# Mutating a nanobody against a phage head-tail connector protein

The target was the phage gp6-like head-tail connector protein from Elstera: MLTTLIPPTEEPLTVAEVADFLRLPVAEPPATEPEDAPLLAALITSARQVCEQAIRRRLLPQTLGLTVDELLDVQRLPCGPIRAVLAVEQRDASGGITLIPTSRYIVSGTRIAAINRWPAPLIPIGAFRVIYETGIADTPADVPAALKQGMLMLIAHWYERREAVPDETVQPLPFGVAALWHPYRMFRL

The starting binder was a nanobody (VHH): DVQLVESGGGLVQAGGSLRVSCAASGRTSSVAVMGWFRQAPGKEREFVAAIVLYSGGTYYADSVKGRFTISRDSAKNTVYLQMNSLKPEDTAVYYCAALRVYEPDEVAKPEAYDYWGQGTQVTVSS

Predicted structure:
């Protein structure tokens, strides 16, 4: 099970950038943001999450936790590459957590490997959690333009149809968005 | 790189309270632990408190346990130290520090920390 433990502190797009793309009126003083700013912020977050799911990567620096029943001797971590591993946790039957020392493993690319095998699981479910940092870009400016363009197109699509995105189903991406994102996909799970 | 900036230091009477804070900026998602250390004149830098940012787990030196509380903001890039029942012995420069990899045996060791702030003066008068 993959969880976001510390979300990114920035989004790949600003409300102003989206408002400009949509050709919305400039905010009039004393206001510093467009009238639809809360809606645009929500659409930005949704578009980022859709992009991240489509490419199987995270765009900006954030901390993930991968909970597993056992660690493979060479364990692949989803949503690579790995920027850093912050901790490797082992849980016992009492809910106690012991950290596996950094001397017991090595990290490269999308993988973490035990030097001399991982400890045996102490419980059958959720026995280990790897805490790691990922993100393909360091800052919003470093997010590839093709990814941003696809997110802008998706936001425009939703904005024009403000009731169009059903919560319970995966919508087909607008024409051309998948092609913009395809080169950035992680092909293995 | 991570930059740490302390604030909130000052002069307080014995028995009083003070809150210091540390704002982290830069690549803060790479930090597992943030901690407070202090250094009184003529003494070695000593551990005060630490918090594991992703879990909220806390550590305290015996000399401050029950009087000081460490906490974090919702974004987990600012850490607070609430200091109650202050004594003249608590007078020191308080330093914020950040540790990239969480290991319980390293949390209280100043030499293990990767990033340091410039410190904020706390003075407790009798």
């Amino acid at each position: 099970m993959l969880t976001t433990l510390i979300p990114p502190t920035e989004e790949p797009l600003t409300v102003a950038e989206v408002a400009d793309f949509l050709r919305l009126p400039v905010a009039e003083p004393p206001a510093t943001e467009p009238e639809d700013a809360p809606l645009l912020a929500a659409l930005i977050t949704s578009a980022r999450q859709v992009c991240e799911q489509a490419i199987r990567r995270r765009l900006l620096p954030q901390t993930l936790g991968l909970t597993v029943d056992e660690l493979l001797d060479v364990q692949r971590l989803p949503c690579g590459p790995i920027r850093a591993v912050l901790a490797v946790e082992q849980r016992d039957a009492s809910g106690g957590i012991t950290l596996i020392p950094t001397s017991r493993y090595i990290v490269s690319g999308t993988r973490i490997a035990a030097i001399n095998r991982w400890p045996a699981p102490l419980i059958p479910i959720g026995a280990f959690r790897v805490i790691y940092e990922t993100g393909i870009a360091d800052t919003p400016a470093d997010v590839p333009a093709a990814l941003k363009q696809g997110m802008l197109m998706l936001i425009a699509h939703w904005y024009e149809r403000r009731e169009a995105v059903p919560d319970e189903t995966v919508q087909p991406l607008p024409f051309g968005v998948a092609a913009l994102w395809h080169p950035y996909r992680m092909f293995r799970l | 790189d991570v930059q740490l900036v302390e604030s909130g230091g000052g002069l307080v009477q014995a028995g009083g309270s003070l809150r210091v804070s540390c704002a982290a900026s830069g690549r803060t998602s790479s930090v597992a632990v943030m901690g407070w250390f202090r250094q009184a004149p003529g003494k070695e830098r000593e551990f005060v408190a630490a918090i594991v940012l992703y879990s909220g787990g806390t550590y305290y030196a015996d000399s401050v346990k029950g009087r000081f509380t460490i906490s974090r903001d919702s974004a987990k890039n600012t850490v607070y130290l609430q200091m109650n029942s202050l004594k003249p012995e608590d007078t020191a420069v308080y330093y914020c520090a950040a540790l990239r990899v969480y290991e319980p045996d390293e949390v209280a060791k100043p030499e293990a920390y990767d990033y340091w702030g410039q410190g904020t003066q706390v003075t407790v008068s009798s």

The site lay mostly across the target's strands. At one side, the binder's CDR1 loop met target P61, Q62, T63, R83 and E133. CDR2 rested on a patch including target L5, A87, E89 and I131, while CDR3 reached target L86, L99 and the helical residue T102. Residues are numbered sequentially along each chain, not by an antibody scheme.

All structures and binding effects described here were computed, and none was measured. Each candidate was made from the running best and compared with it.

## CDR1 and its polar contacts

S29G, in CDR1, was predicted to weaken binding. The serine had lain against target P61, Q62 and E133 and hydrogen-bonded to E133. Glycine kept only the backbone hydrogen bond to target T63, which suggested that even this small side chain supplied useful packing and polar contact.

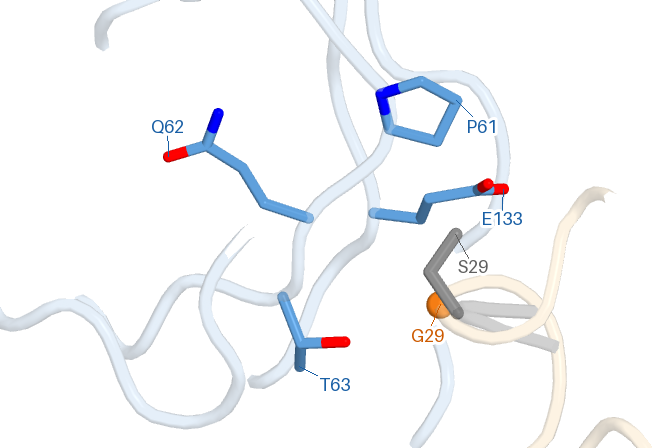
S29G is shown with the old side chain in gray, the new residue in orange, and target P61, Q62, T63 and E133 in blue. Throughout, dashed lines are the polar contacts of just the one model drawn; only those that persist from model to model count as bonds in the text.

With R27M, also in CDR1, predicted affinity fell sharply. The arginine had formed a salt bridge with target E133 and a hydrogen bond to the backbone of target R83, despite sitting near that residue's positive charge. Methionine instead rested against target P61 and R83. Nonpolar packing and relief from charge repulsion apparently could not repay the lost polar bonds.

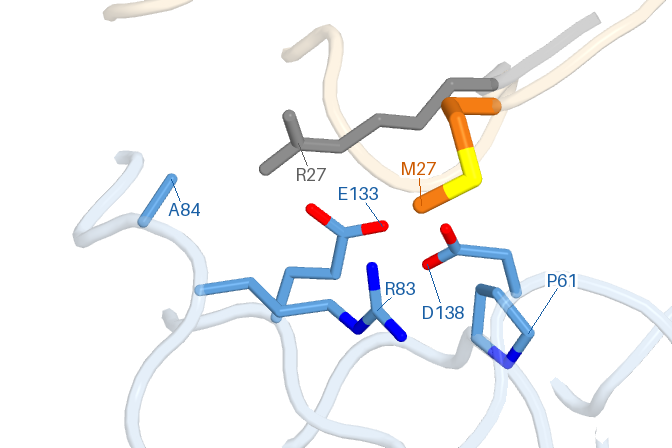
R27M is shown among target P61, R83, A84, E133 and D138.

## In and around the contact surface

D114N, in CDR3, was favored by the calculation and joined the running best. Neither aspartate nor asparagine made steady contact with the target, so the contacts did not explain the gain. Removing a negative charge may have acted at a distance or altered the loop's shape.

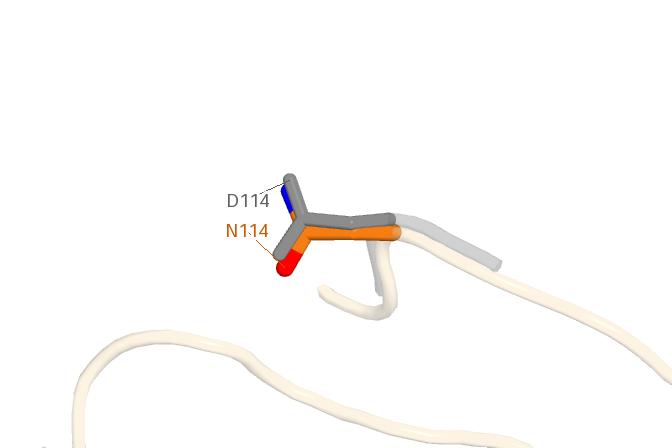
D114N is shown with no target residue near enough to draw.

T28I left predicted affinity about the same and was not kept. This CDR1 position only grazed target T9, whether as threonine or isoleucine, so the added hydrophobic surface seemed to find little use. Elsewhere, binder V101 lost its packing against target T102.

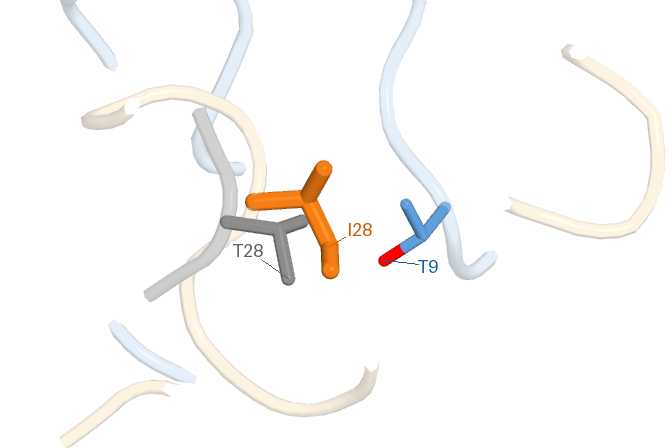
T28I is shown beside target T9.

R27P+Y54F+P104I, with one mutation in each CDR, was strongly disfavored. Before, R27 had paired with target E133 and P104 had leaned on target L99. Y54 had covered target L5, I6, A87, E89 and I131 and hydrogen-bonded to E89. The candidate could not be placed reliably on the target, so its contacts were unknown. It removed a charge and a hydroxyl and changed where proline constrained the loops, and no single mutation could be blamed.

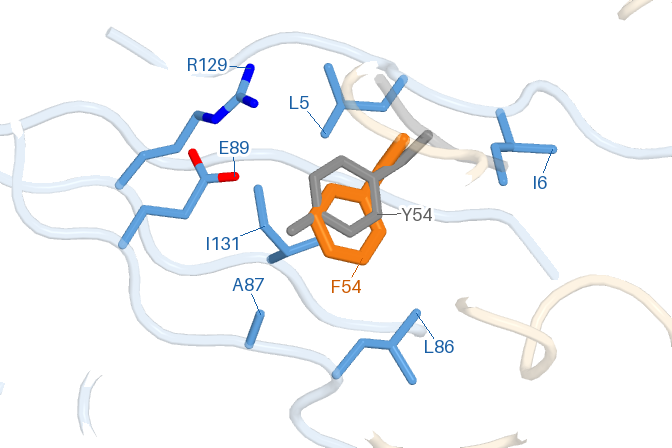
Y54F is shown with target L5, I6, A87, E89, I131 and their neighbors.

G57S, in CDR2, was predicted to be harmless but no real help, and the running best stayed as it was. Neither residue engaged the target steadily. A hydrogen bond from binder E103 to target T102 disappeared without an evident cost.

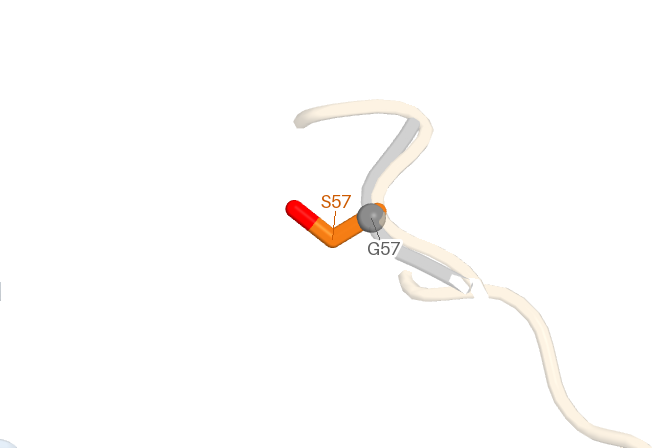
G57S is shown with no target residue within drawing range.

Predicted affinity rose with V107L, which was carried forward alongside D114N. Neither valine nor leucine at this CDR3 position held a steady target contact, but binder E103 gained packing against target T102, and binder P104 against target P101. The larger side chain may have helped indirectly, by adjusting how the loop sat.

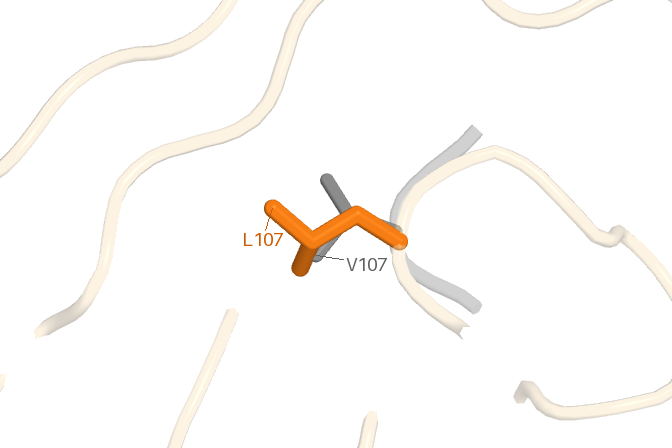
V107L is shown without target residues, none being close enough.

## Where CDR1 and CDR3 met the target

R27T was far inferior by the score. Arginine's salt bridge gave way to a glancing contact with target E133, and binder E103 lost a hydrogen bond to the backbone of target T102. Threonine is polar but short and uncharged, so polarity alone seemed insufficient here.

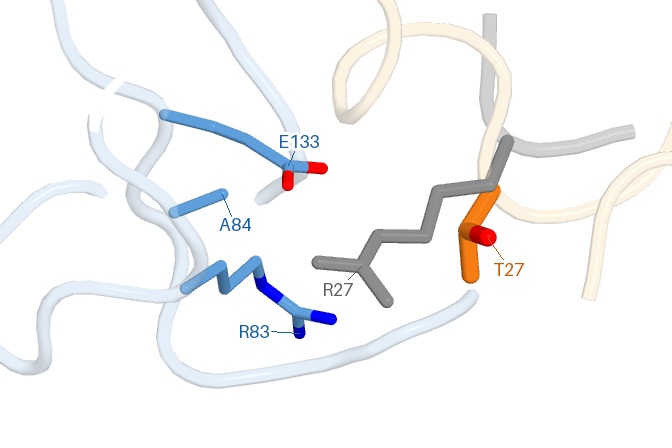
R27T is shown near target R83, A84 and E133.

Y102E, in CDR3, was predicted to be very harmful. The binder's tyrosine had rested on target L99 while its backbone hydrogen-bonded to the backbone of target L86. With glutamate, no dependable binding arrangement emerged. A charged side chain probably suited this leucine-lined surface poorly, even though its backbone could in principle have made the same bond.

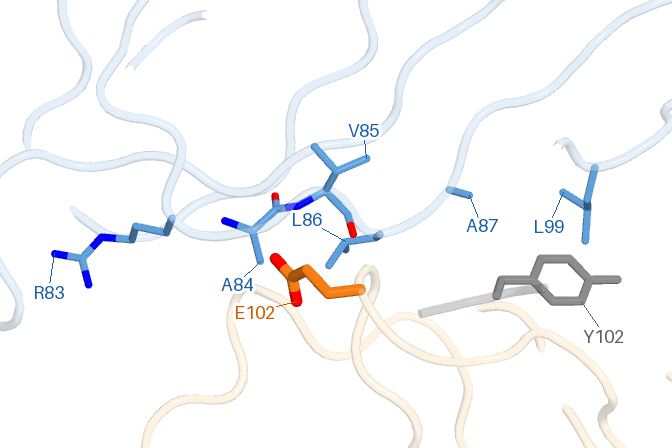
Y102E is laid onto the earlier design's pose, near target V85, L86, A87 and L99.

The calculation strongly disfavored P104F. Proline had fitted against target L99 and P101, whereas phenylalanine merely brushed L99, and binder S29 also lost its packing on target Q62. The larger hydrophobic residue thus made less contact, perhaps because proline's compact ring and restricted backbone had shaped CDR3 to the surface.

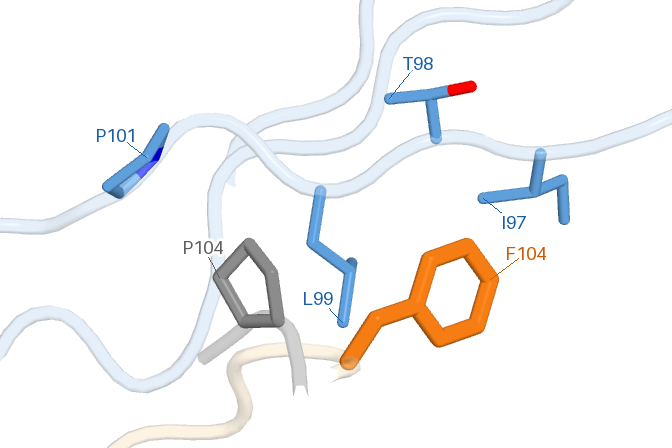
P104F is shown with target I97, T98, L99 and P101.

A32M, in CDR1, was predicted to weaken binding greatly. Alanine had sat against target L86, and the methionine candidate had no trustworthy placement. A plausible reading was that the space accommodated a methyl group but not a long side chain.

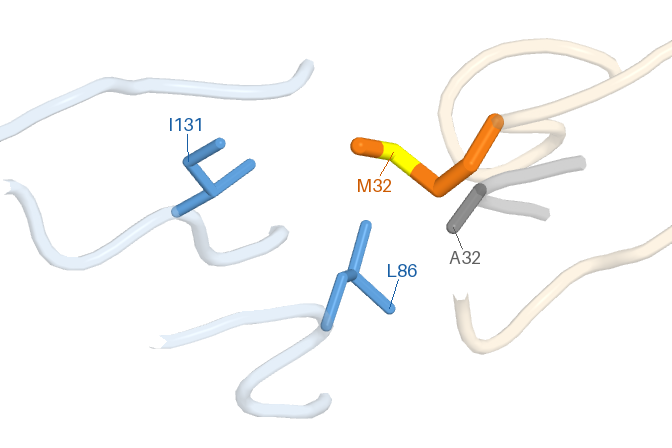
A32M is shown beside target L86 and I131.

Predicted affinity fell with R27L. Leucine gave up the salt bridge to target E133 and only skimmed target P61 and R83, while binder S29 lost its backbone hydrogen bond to target T63. The penalty was milder than for methionine or threonine, but all three results pointed to the value of a long, positively charged side chain.

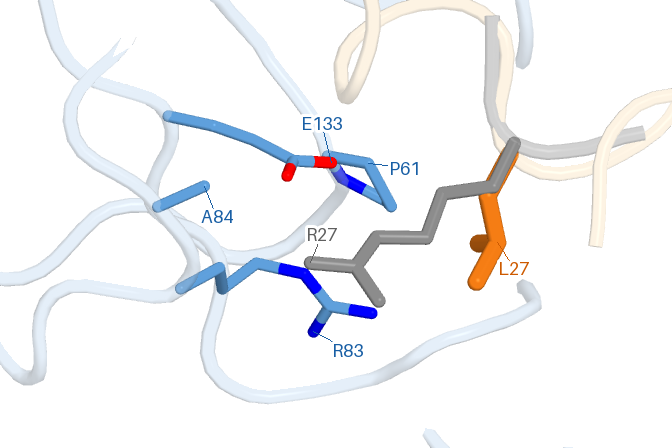
R27L is shown among target P61, R83, A84 and E133.

## The aromatic contacts and neighboring loop positions

R27Q+Y54V+P104S scored as far inferior to the running best. It removed the charge that paired with target E133, the aromatic side chain that spanned the patch around target I131, and the proline that met target L99 and P101. No reliable pose was found. Any of these losses could have mattered, and the candidate did not separate them.

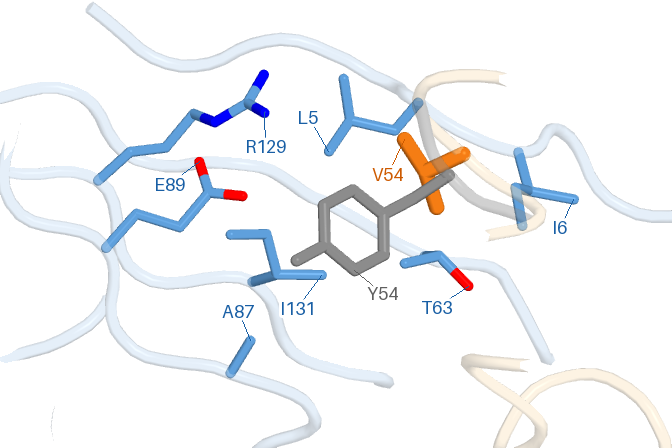
Y54V is laid onto the earlier design's pose, with target L5, I6, A87, E89 and I131 nearby.

T28I+Y102F+E106S was predicted to strengthen binding, and all three mutations entered the running best. Binder F102 kept both the backbone hydrogen bond to target L86 and the packing on target L99, so those contacts did not need tyrosine's hydroxyl. Binder positions 28 and 106 had no steady target contact before or after. E106S removed a negative charge, as D114N had, and T28I had earlier been neutral alone, but the contacts did not reveal the source of the gain.

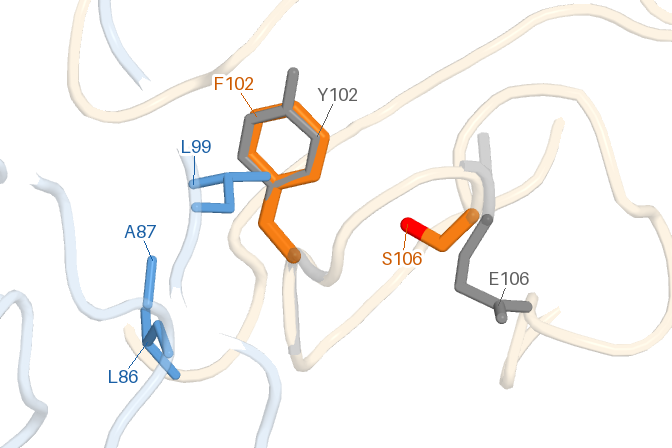
Y102F and E106S are shown with target L86, A87 and L99.

S29T made little difference to predicted affinity and was not adopted. Threonine retained a hydroxyl and all of serine's contacts, including the hydrogen bond to target E133. It also reached target I6, and binder I28 settled against target T9. These additional contacts did not amount to a predicted gain.

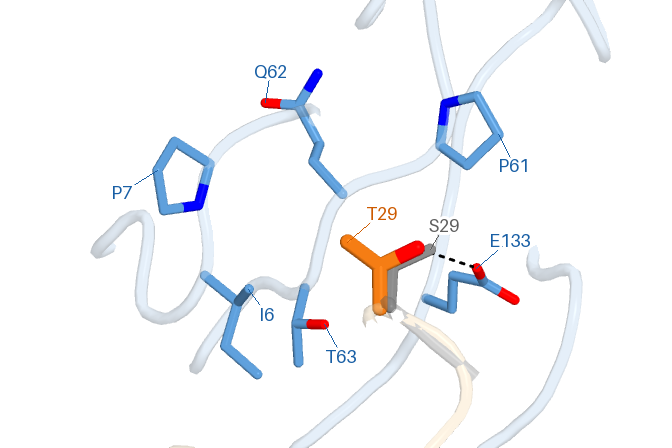
S29T is shown among target I6, P7, P61, Q62, T63 and E133.

V101I, in CDR3, was neither favored nor disfavored, and valine stayed. Both side chains made only light contact with target V85, L86 and T102, so the extra carbon appeared to add no useful packing.

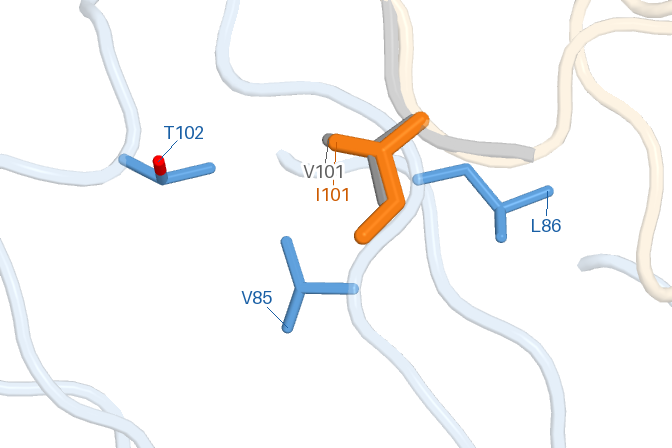
V101I is shown near target V85, L86 and T102.

## The whole interface

The overall best design carried T28I+Y102F+E106S+V107L+D114N: DVQLVESGGGLVQAGGSLRVSCAASGRISSVAVMGWFRQAPGKEREFVAAIVLYSGGTYYADSVKGRFTISRDSAKNTVYLQMNSLKPEDTAVYYCAALRVFEPDSLAKPEAYNYWGQGTQVTVSS

It was far superior to the starting nanobody by the score, and its interface was predicted with confidence. Of its mutated residues, only F102 touched the target steadily.

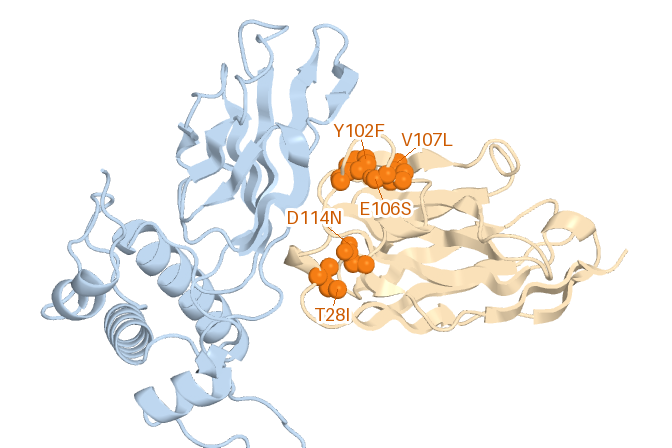
The final complex is shown with the target in pale blue, the binder in pale orange, and the side chains that differ from the start as orange spheres.

In CDR1, the predictions favored arginine at binder position 27 to pair with target E133, and a small hydroxyl-bearing residue, serine or threonine, at 29 to hydrogen-bond to the same glutamate. In CDR2, Y54 covered the target's strands and bonded to target E89, although it was never mutated alone. In CDR3, they favored an aromatic ring at 102 against target L99, with its backbone bonded to target L86, and proline at 104 against target L99 and P101. Binder E103, never varied, hydrogen-bonded to target T102.

The changes to avoid in the binder were uncharged replacements at 27, glycine at 29, added bulk at 32 or 104, and a negative charge at 102. The predicted gains came from candidates that preserved the central contacts while altering CDR3 positions outside them, through a slightly larger hydrophobic residue or fewer acidic ones.